Point mutations in a minibinder against dTDP-4-dehydrorhamnose 3,5-epimerase

The target was dTDP-4-dehydrorhamnose 3,5-epimerase from Hyphomonadaceae.

Target sequence: MEIEHLDLPGLMLVTPRVFEDGRGSFSEMFNEREFQRRTGVDFRVVQVNRSVSAQINTIRGLHAQMPPDAQAKLLRVEHGRILDCVVDIRRGSPTYLGSVTIELSDEDDTQLFVPKGFLHGFRTMEPNTRVIYKVDAHYSPQTERSVRFDDADLGCDWQLVGGEELHLSDKDRDGMAFTDLDNAFAYQPVRM

Starting binder sequence: MLVLKIIFKHGIMEVFKISDNLYYVKKEDDKGIRFQKNVPKKDLQRLLDFFKDQFEVKEIINLE

Backbone model:
Amino acid sequence: MEIEHLDLPGLMLVTPRVFEDGRGSFSEMFNEREFQRRTGVDFRVVQVNRSVSAQINTIRGLHAQMPPDAQAKLLRVEHGRILDCVVDIRRGSPTYLGSVTIELSDEDDTQLFVPKGFLHGFRTMEPNTRVIYKVDAHYSPQTERSVRFDDADLGCDWQLVGGEELHLSDKDRDGMAFTDLDNAFAYQPVRM
Amino acid sequence: MLVLKIIFKHGIMEVFKISDNLYYVKKEDDKGIRFQKNVPKKDLQRLLDFFKDQFEVKEIINLE
Repeated sequence: MEIEHLDLPGLMLVTPRVFEDGRGSFSEMFNEREFQRRTGVDFRVVQVNRSVSAQINTIRGLHAQMPPDAQAKLLRVEHGRILDCVVDIRRGSPTYLGSVTIELSDEDDTQLFVPKGFLHGFRTMEPNTRVIYKVDAHYSPQTERSVRFDDADLGCDWQLVGGEELHLSDKDRDGMAFTDLDNAFAYQPVRM
Repeated sequence: MLVLKIIFKHGIMEVFKISDNLYYVKKEDDKGIRFQKNVPKKDLQRLLDFFKDQFEVKEIINLE
């Protein structure tokens, strides 16, 4: 298991080791004990979700569940390609309202770990894109929030060149402005 | 207007002055945008110090 710490504190790329032989390959896609040992993060998966997006330029997000149902997420692209966007909404974070936009695809087994206190979304870059994500809290419609993917205060760069047809749910199309979000997240410095 | 460039071991950060009190900061590499934010002037140095502390700097180019 290889860990790359990204530019927002706690955001990580997680790459499993792959064992190859004449039959094909084997990899531990997630090992909770090894993850805790390497990162100090206790990530206990309680739910696994799959999204399948038929069309290119499908946008899902930006989403977060508020406390007490906050979710950390470990996601991978099972098939296709996404541009993944995360925004640090932890008040007092050194990177508060900073965002990351990175490409993930089925070309490798790289996974993105998104801590609690982030808005998360993605744009699909291929048809029939499939994303699998493990979460450490169950879905909670009462605490789930949808913020506009193109919110001007957040300024996520979806790398749109103009003329694309975008596909969103009504909930995401009608997402709130970030300034209206009842943001309950606070930054907690990493324990030594 | 581009006013500062910081070359890290992995990626390049560019700082754009938008107005007297507002900057746009973007750090990019081959995987995409590692960081971006619209940064008030009062917060800019603290943000830059955080990145210089966390990531290996190769070069700093002041353009202002």

All structures and binding effects were computed from modelled interfaces, and none was measured.

1. The first candidate changed phenylalanine 51 to tyrosine in the binder's helix, where the original ring packed against target Asp7. According to the prediction, the mutation made the binder worse at holding the target. Tyr51 hydrogen-bonded to the Asp7 backbone and packed against target Asp7 and Thr95, but binder Phe50 lost contact with target Pro9. The added hydroxyl may have disturbed the neighbouring packing.

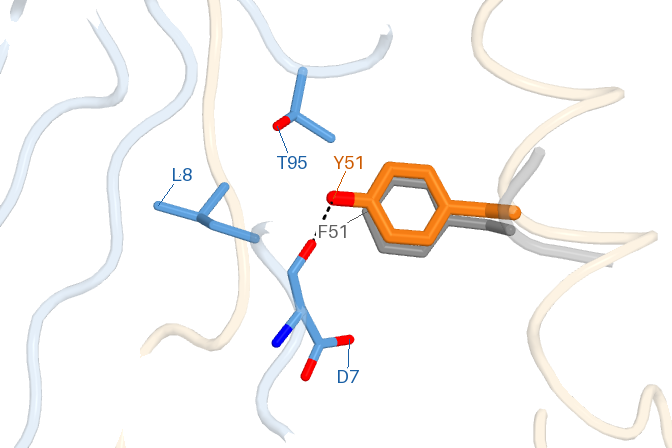
Phenylalanine 51 to tyrosine near target Asp7, Leu8 and Thr95, with the old side chain in gray, the new one in orange and target residues in blue. Each close-up shows one of several predicted models, with close polar atoms joined by dashes; the text counts only contacts that most of the models share.

2. Phenylalanine 51 to tryptophan placed a larger ring system at the same contact with target Asp7. Predicted affinity decreased sharply relative to the running best, still the starting design. Trp51 formed a hydrogen bond to Asp7 and packed against both it and target Thr95. These contacts did not explain the loss, although the extra bulk may have fitted poorly.

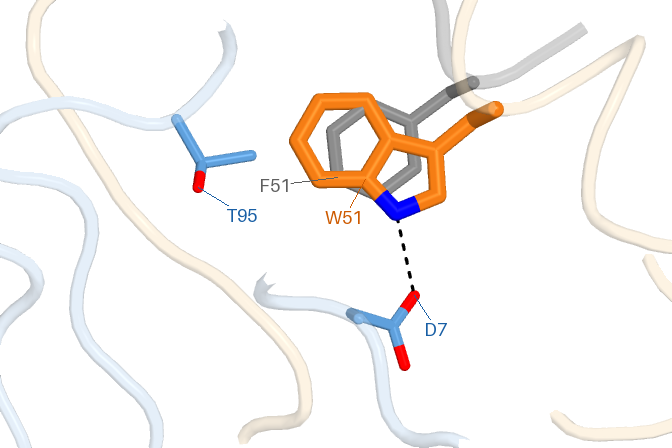
Phenylalanine 51 to tryptophan near target Asp7 and Thr95.

3. Lysine 37 to glycine removed a side chain from the binder's fourth strand. The lysine had hydrogen-bonded to the backbone of target Tyr96 and rested against target Leu97 and Gly98. This candidate was predicted to bind less strongly than the running best. Gly37 only grazed Leu97 and Gly98, and binder Ile33 lost its contacts with target Thr101 and Asp157, although binder Leu47 reached target Thr95. Lost packing and a more flexible strand probably both contributed.

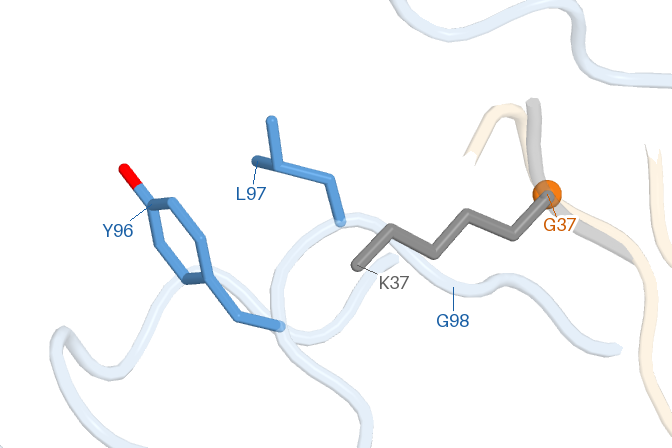
Lysine 37 to glycine near target Tyr96, Leu97 and Gly98.

4. Phenylalanine 35 to lysine, also in the binder's fourth strand, replaced a ring that lay against target Leu8, Thr95 and Gly98. The mutation made modelled binding much weaker. The candidate could not be placed on the target with confidence, so no new contacts could be assigned. A flexible, charged side chain was probably a poor substitute for the ring on this largely nonpolar patch.

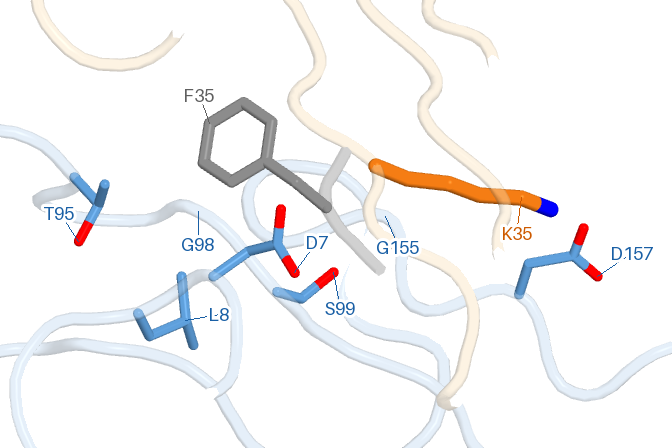
Phenylalanine 35 to lysine, overlaid on the earlier design's pose, near target Asp7, Leu8, Thr95 and Gly98.

5. Phenylalanine 35 to asparagine offered target Leu8, Thr95 and Gly98 a small, neutral amide in place of the ring. The computed outcome was a large loss against the running best. Asn35 hydrogen-bonded to target Asp7 and touched Asp7 and Val100, abandoning the original patch. The backbone hydrogen bond to target Thr101 passed from binder Ile33 to Arg34, which lost its salt bridge to target Glu4. The new polar contact apparently could not replace the ring's packing.

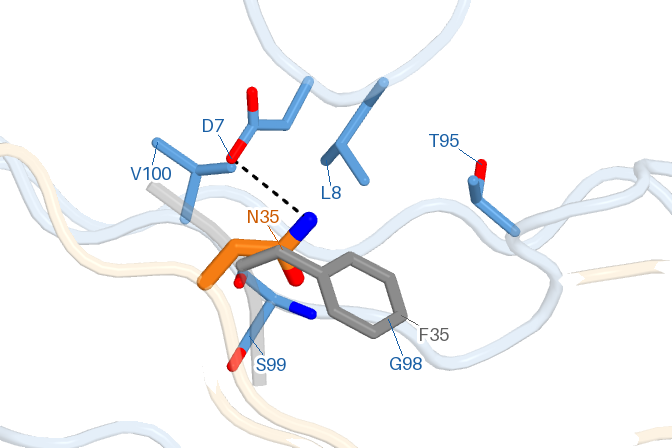
Phenylalanine 35 to asparagine near target Asp7, Leu8, Thr95, Gly98 and Val100.

6. Phenylalanine 35 to histidine kept an aromatic ring at the binder position facing target Leu8, Thr95 and Gly98. According to the prediction, the binder became far worse at holding the target. No reliable bound arrangement emerged. Histidine is smaller and more polar than phenylalanine, which suggested that aromatic character alone was not enough.

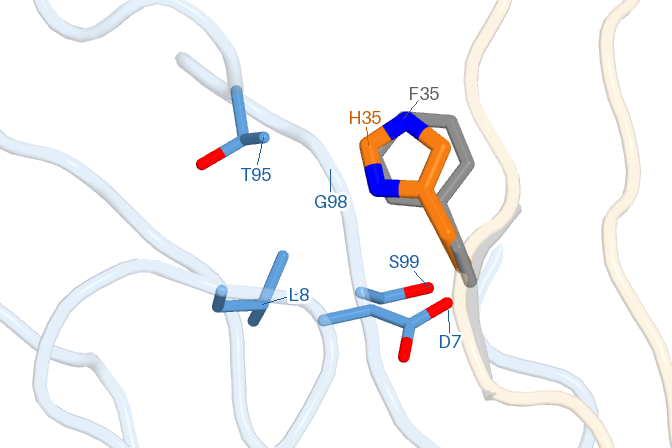
Phenylalanine 35 to histidine near target Leu8, Thr95 and Gly98.

7. Phenylalanine 35 to glutamate substituted an acidic side chain for the ring resting on target Leu8, Thr95 and Gly98. Predicted affinity fell steeply from that of the running best. The binder shifted, and Glu35 took over the backbone pairing with target Ser99 from binder Gln36. Glu35 also lay near target Asp157, and binder Asp29 near target Asp7. Repulsion between these like charges probably compounded the loss of nonpolar packing.

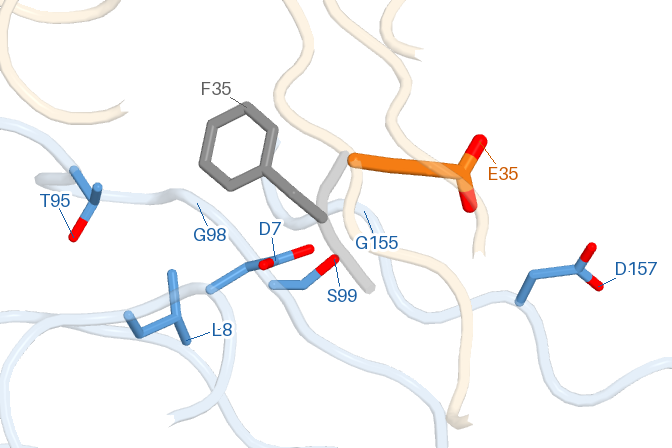
Phenylalanine 35 to glutamate near target Asp7, Ser99 and Asp157.

8. Phenylalanine 50 to leucine altered a binder helix residue that spanned two target loops, touching Pro9 on one and Pro94 and Thr95 on the other. The candidate was expected to bind less strongly than the running best. Leu50 reached only Pro94, and binder Arg34 stopped packing against target Asp7. Prolines pack well against aromatic faces, and the smaller leucine seemed unable to bridge the loops.

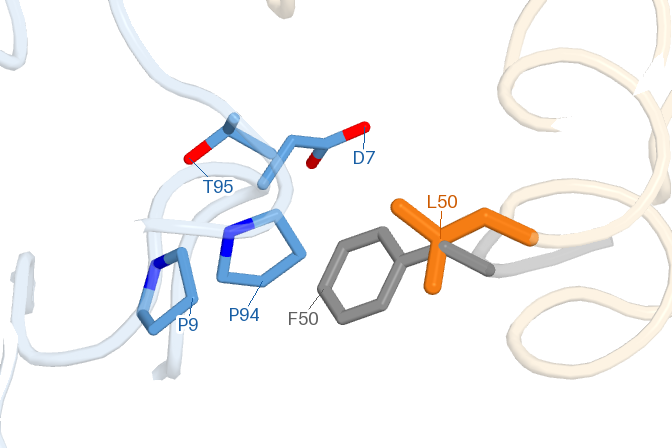
Phenylalanine 50 to leucine near target Pro9, Pro94 and Thr95.

9. Phenylalanine 51 to valine shortened the binder side chain lying against target Asp7 while keeping it nonpolar. The mutation weakened predicted binding. Val51 made no consistent contact with the target, and binder Phe35 packed against Asp7 while binder Arg34 ceased to. Valine was probably too short to fill the space, and its branched shape is also less suited to a helix.

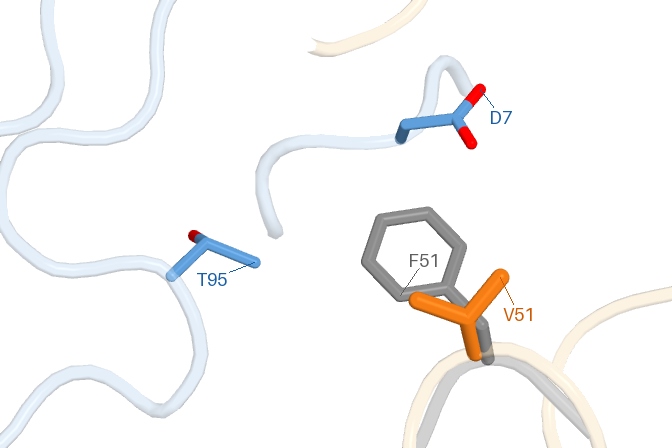
Phenylalanine 51 to valine near target Asp7 and Thr95.

10. Phenylalanine 50 to tryptophan enlarged the binder ring that contacted target Pro9, Pro94 and Thr95. With the running best as the point of comparison, the computed outcome was a gain. Trp50 touched the same target residues, so the likely benefit was fuller coverage of the prolines by a broader ring, consistent with the loss seen for leucine. This candidate became the running best, and Trp50 was carried forward.

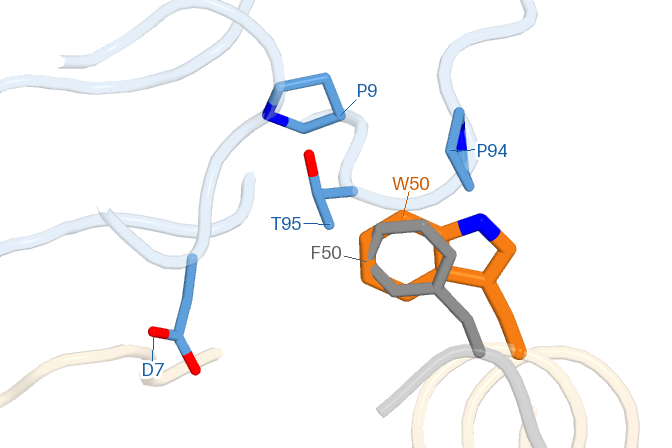
Phenylalanine 50 to tryptophan near target Pro9, Pro94 and Thr95.

11. Leucine 47 to phenylalanine changed a binder helix residue that made only glancing contact with target Pro94. According to the prediction, the mutation left the binder worse at holding the target. Phe47 made the same marginal contact, so the interface offered no clear explanation. The rigid ring may have been harder to accommodate within the binder itself.

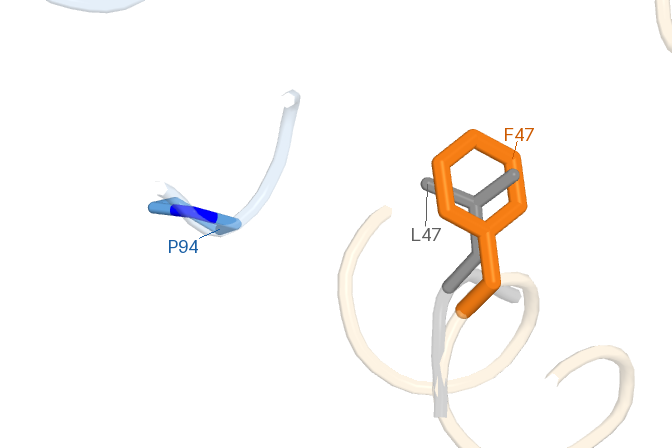
Leucine 47 to phenylalanine near target Pro94.

12. Lysine 26 to threonine fell in the binder's third strand, at a residue with no persistent target contact. Predicted affinity increased over that of the running best. Thr26 likewise stayed clear of the target, but binder Ile33 left target Thr101 and Asp157 for Ile102, binder Arg34 took over the backbone hydrogen bond to Thr101, and binder Asp29 approached the like-charged target Glu4. The benefit was presumably indirect, perhaps reflecting threonine's preference for strands. A similar rearrangement had accompanied the loss with Asn35, so it did not by itself explain the gain. The new running best carried Thr26 and Trp50.

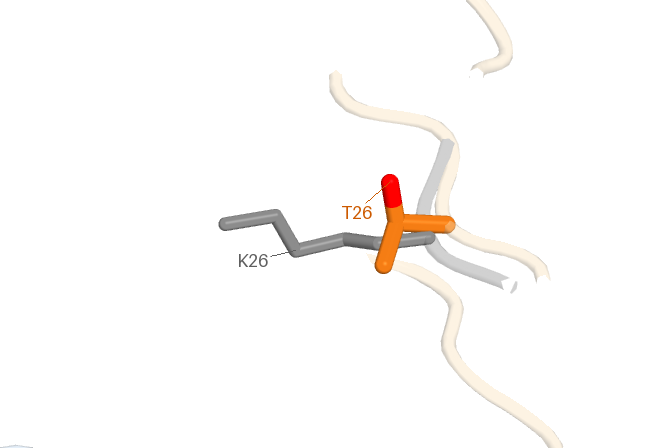
Lysine 26 to threonine, with no target residue near enough to be drawn.

13. Arginine 46 to glutamine replaced a binder helix residue that hydrogen-bonded to the backbone of target Gly92 and Ser93 and packed against target Pro94. The candidate was predicted to bind about as strongly as the running best and was not carried forward. Gln46 kept the Pro94 contact without the hydrogen bonds. Those bonds probably contributed little, as is common where water competes for the same groups.

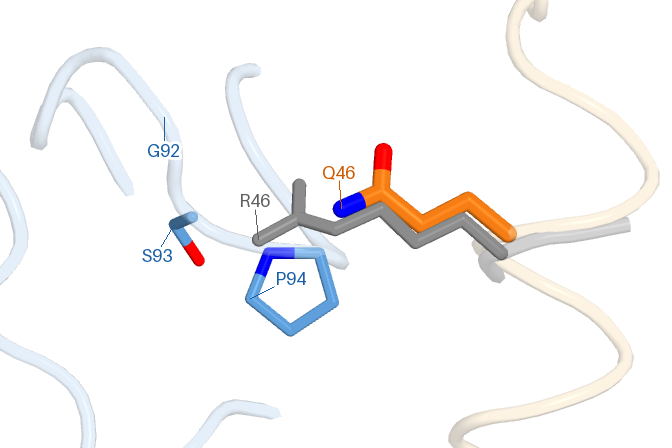
Arginine 46 to glutamine near target Gly92, Ser93 and Pro94.

14. Phenylalanine 51 to asparagine exchanged the binder ring against target Asp7 for a short polar side chain. The mutation made computed binding much weaker. Asn51 scarcely reached Asp7, and binder Leu47 lost a contact it made with target Thr95 in the running best. Together with the tyrosine, tryptophan and valine results, this suggested that the position needed both the size and the nonpolar character of phenylalanine.

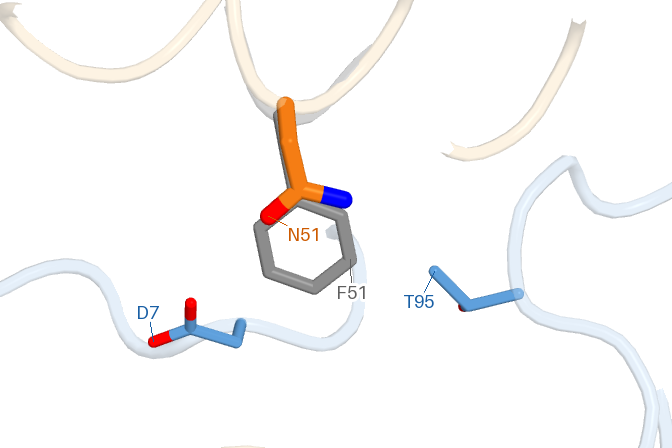
Phenylalanine 51 to asparagine near target Asp7 and Thr95.

15. Leucine 47 to methionine introduced an unbranched side chain where the binder's helix packed against target Thr95. The predicted outcome was essentially no change, and Leu47 was retained. Met47 packed against target Pro94 instead, while binder Phe51 picked up the Thr95 contact. Methionine's flexibility may have allowed an even trade that the stiffer phenylalanine had not.

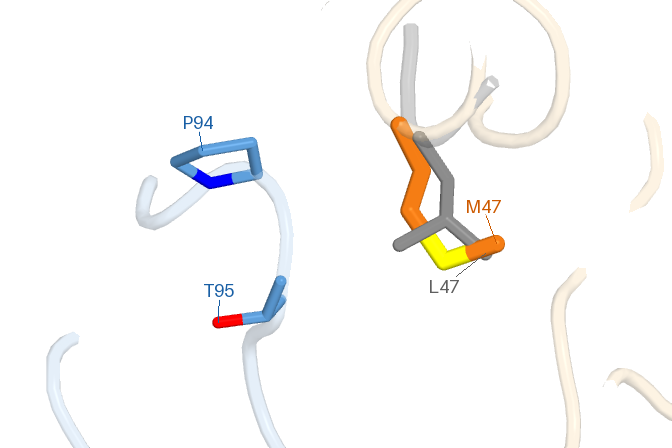
Leucine 47 to methionine near target Pro94 and Thr95.

16. Isoleucine 33 to valine trimmed a side chain in the binder's fourth strand that rested on target Ile102. According to the prediction, the binder was no better or worse at holding the target, and the running best stood. Val33 still packed against Ile102. Both residues are branched, nonpolar and suited to strands, so the missing carbon apparently mattered little.

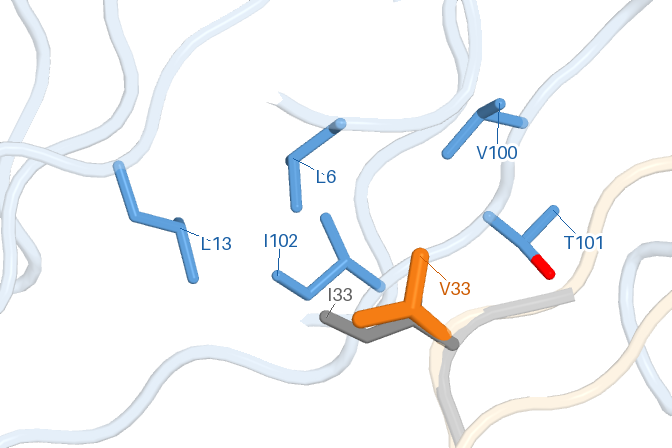
Isoleucine 33 to valine near target Val100, Thr101 and Ile102.

17. Phenylalanine 35 to tryptophan enlarged a binder ring that by now contacted target Asp7, Leu8, Thr95, Gly98 and Val100. Predicted affinity decreased greatly with the running best as reference. Trp35 hydrogen-bonded to the Asp7 backbone and kept most of the packing, but lost Thr95. Binder Arg46 also came away from target Gly92, Ser93 and Pro94. Since the Gln46 candidate had tolerated losing those hydrogen bonds, the likelier cause was an oversized ring pushing the binder off that loop.

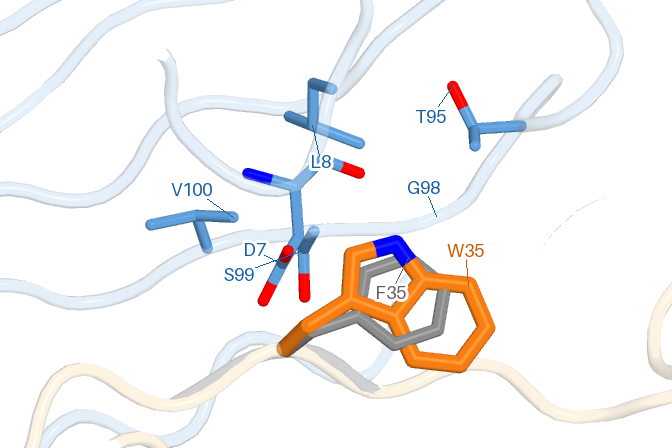
Phenylalanine 35 to tryptophan near target Asp7, Leu8, Thr95, Gly98 and Val100.

18. Arginine 34 to alanine truncated a residue in the binder's fourth strand that formed a salt bridge with target Asp157 and a backbone hydrogen bond with target Thr101. The candidate was expected to bind about as strongly as the running best, so Arg34 was kept. Ala34 preserved the backbone bond and lost the salt bridge, suggesting that the charge pair added little.

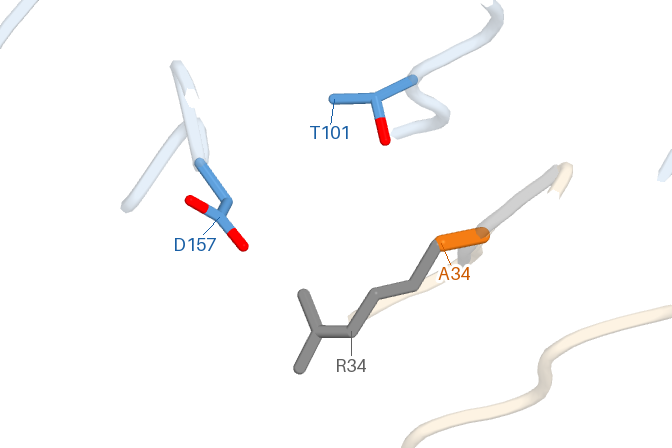
Arginine 34 to alanine near target Thr101 and Asp157.

The best design overall was candidate 12, which combined lysine 26 to threonine with phenylalanine 50 to tryptophan. Its interface was modelled with confidence, and it was predicted to bind more strongly than the starting design.

Final binder sequence: MLVLKIIFKHGIMEVFKISDNLYYVTKEDDKGIRFQKNVPKKDLQRLLDWFKDQFEVKEIINLE

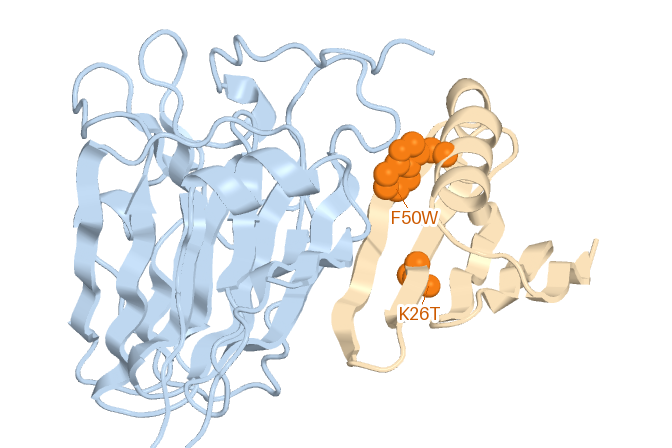
The final complex, with the target in pale blue, the binder in pale orange and the side chains that differ from the start as orange spheres.

Overall, the predictions favored a binder that laid a strand along the target's strand and covered the adjacent loops with closely fitted aromatic rings. Binder Arg34 and Gln36 paired through their backbones with target Thr101 and Ser99. Binder position 35 called for phenylalanine against target Leu8, Thr95 and Gly98, and position 51 for phenylalanine against target Asp7. Position 50 did best with tryptophan, which in the final design covered target Pro9, Pro94 and Thr95 and also reached Asp7 and Leu8. Lysine was preferred to glycine at binder position 37, beside target Tyr96 to Gly98, and threonine to lysine at position 26, away from the interface.

The predictions left more freedom elsewhere in the binder, accepting isoleucine or valine at 33, arginine or alanine at 34, arginine or glutamine at 46, and leucine or methionine at 47. They argued against polar, charged or larger side chains at 35, any of the tested departures from phenylalanine at 51, a smaller residue at 50 and phenylalanine at 47. At positions 35 and 51, a new hydrogen bond to target Asp7 never made up for replacing the phenylalanine.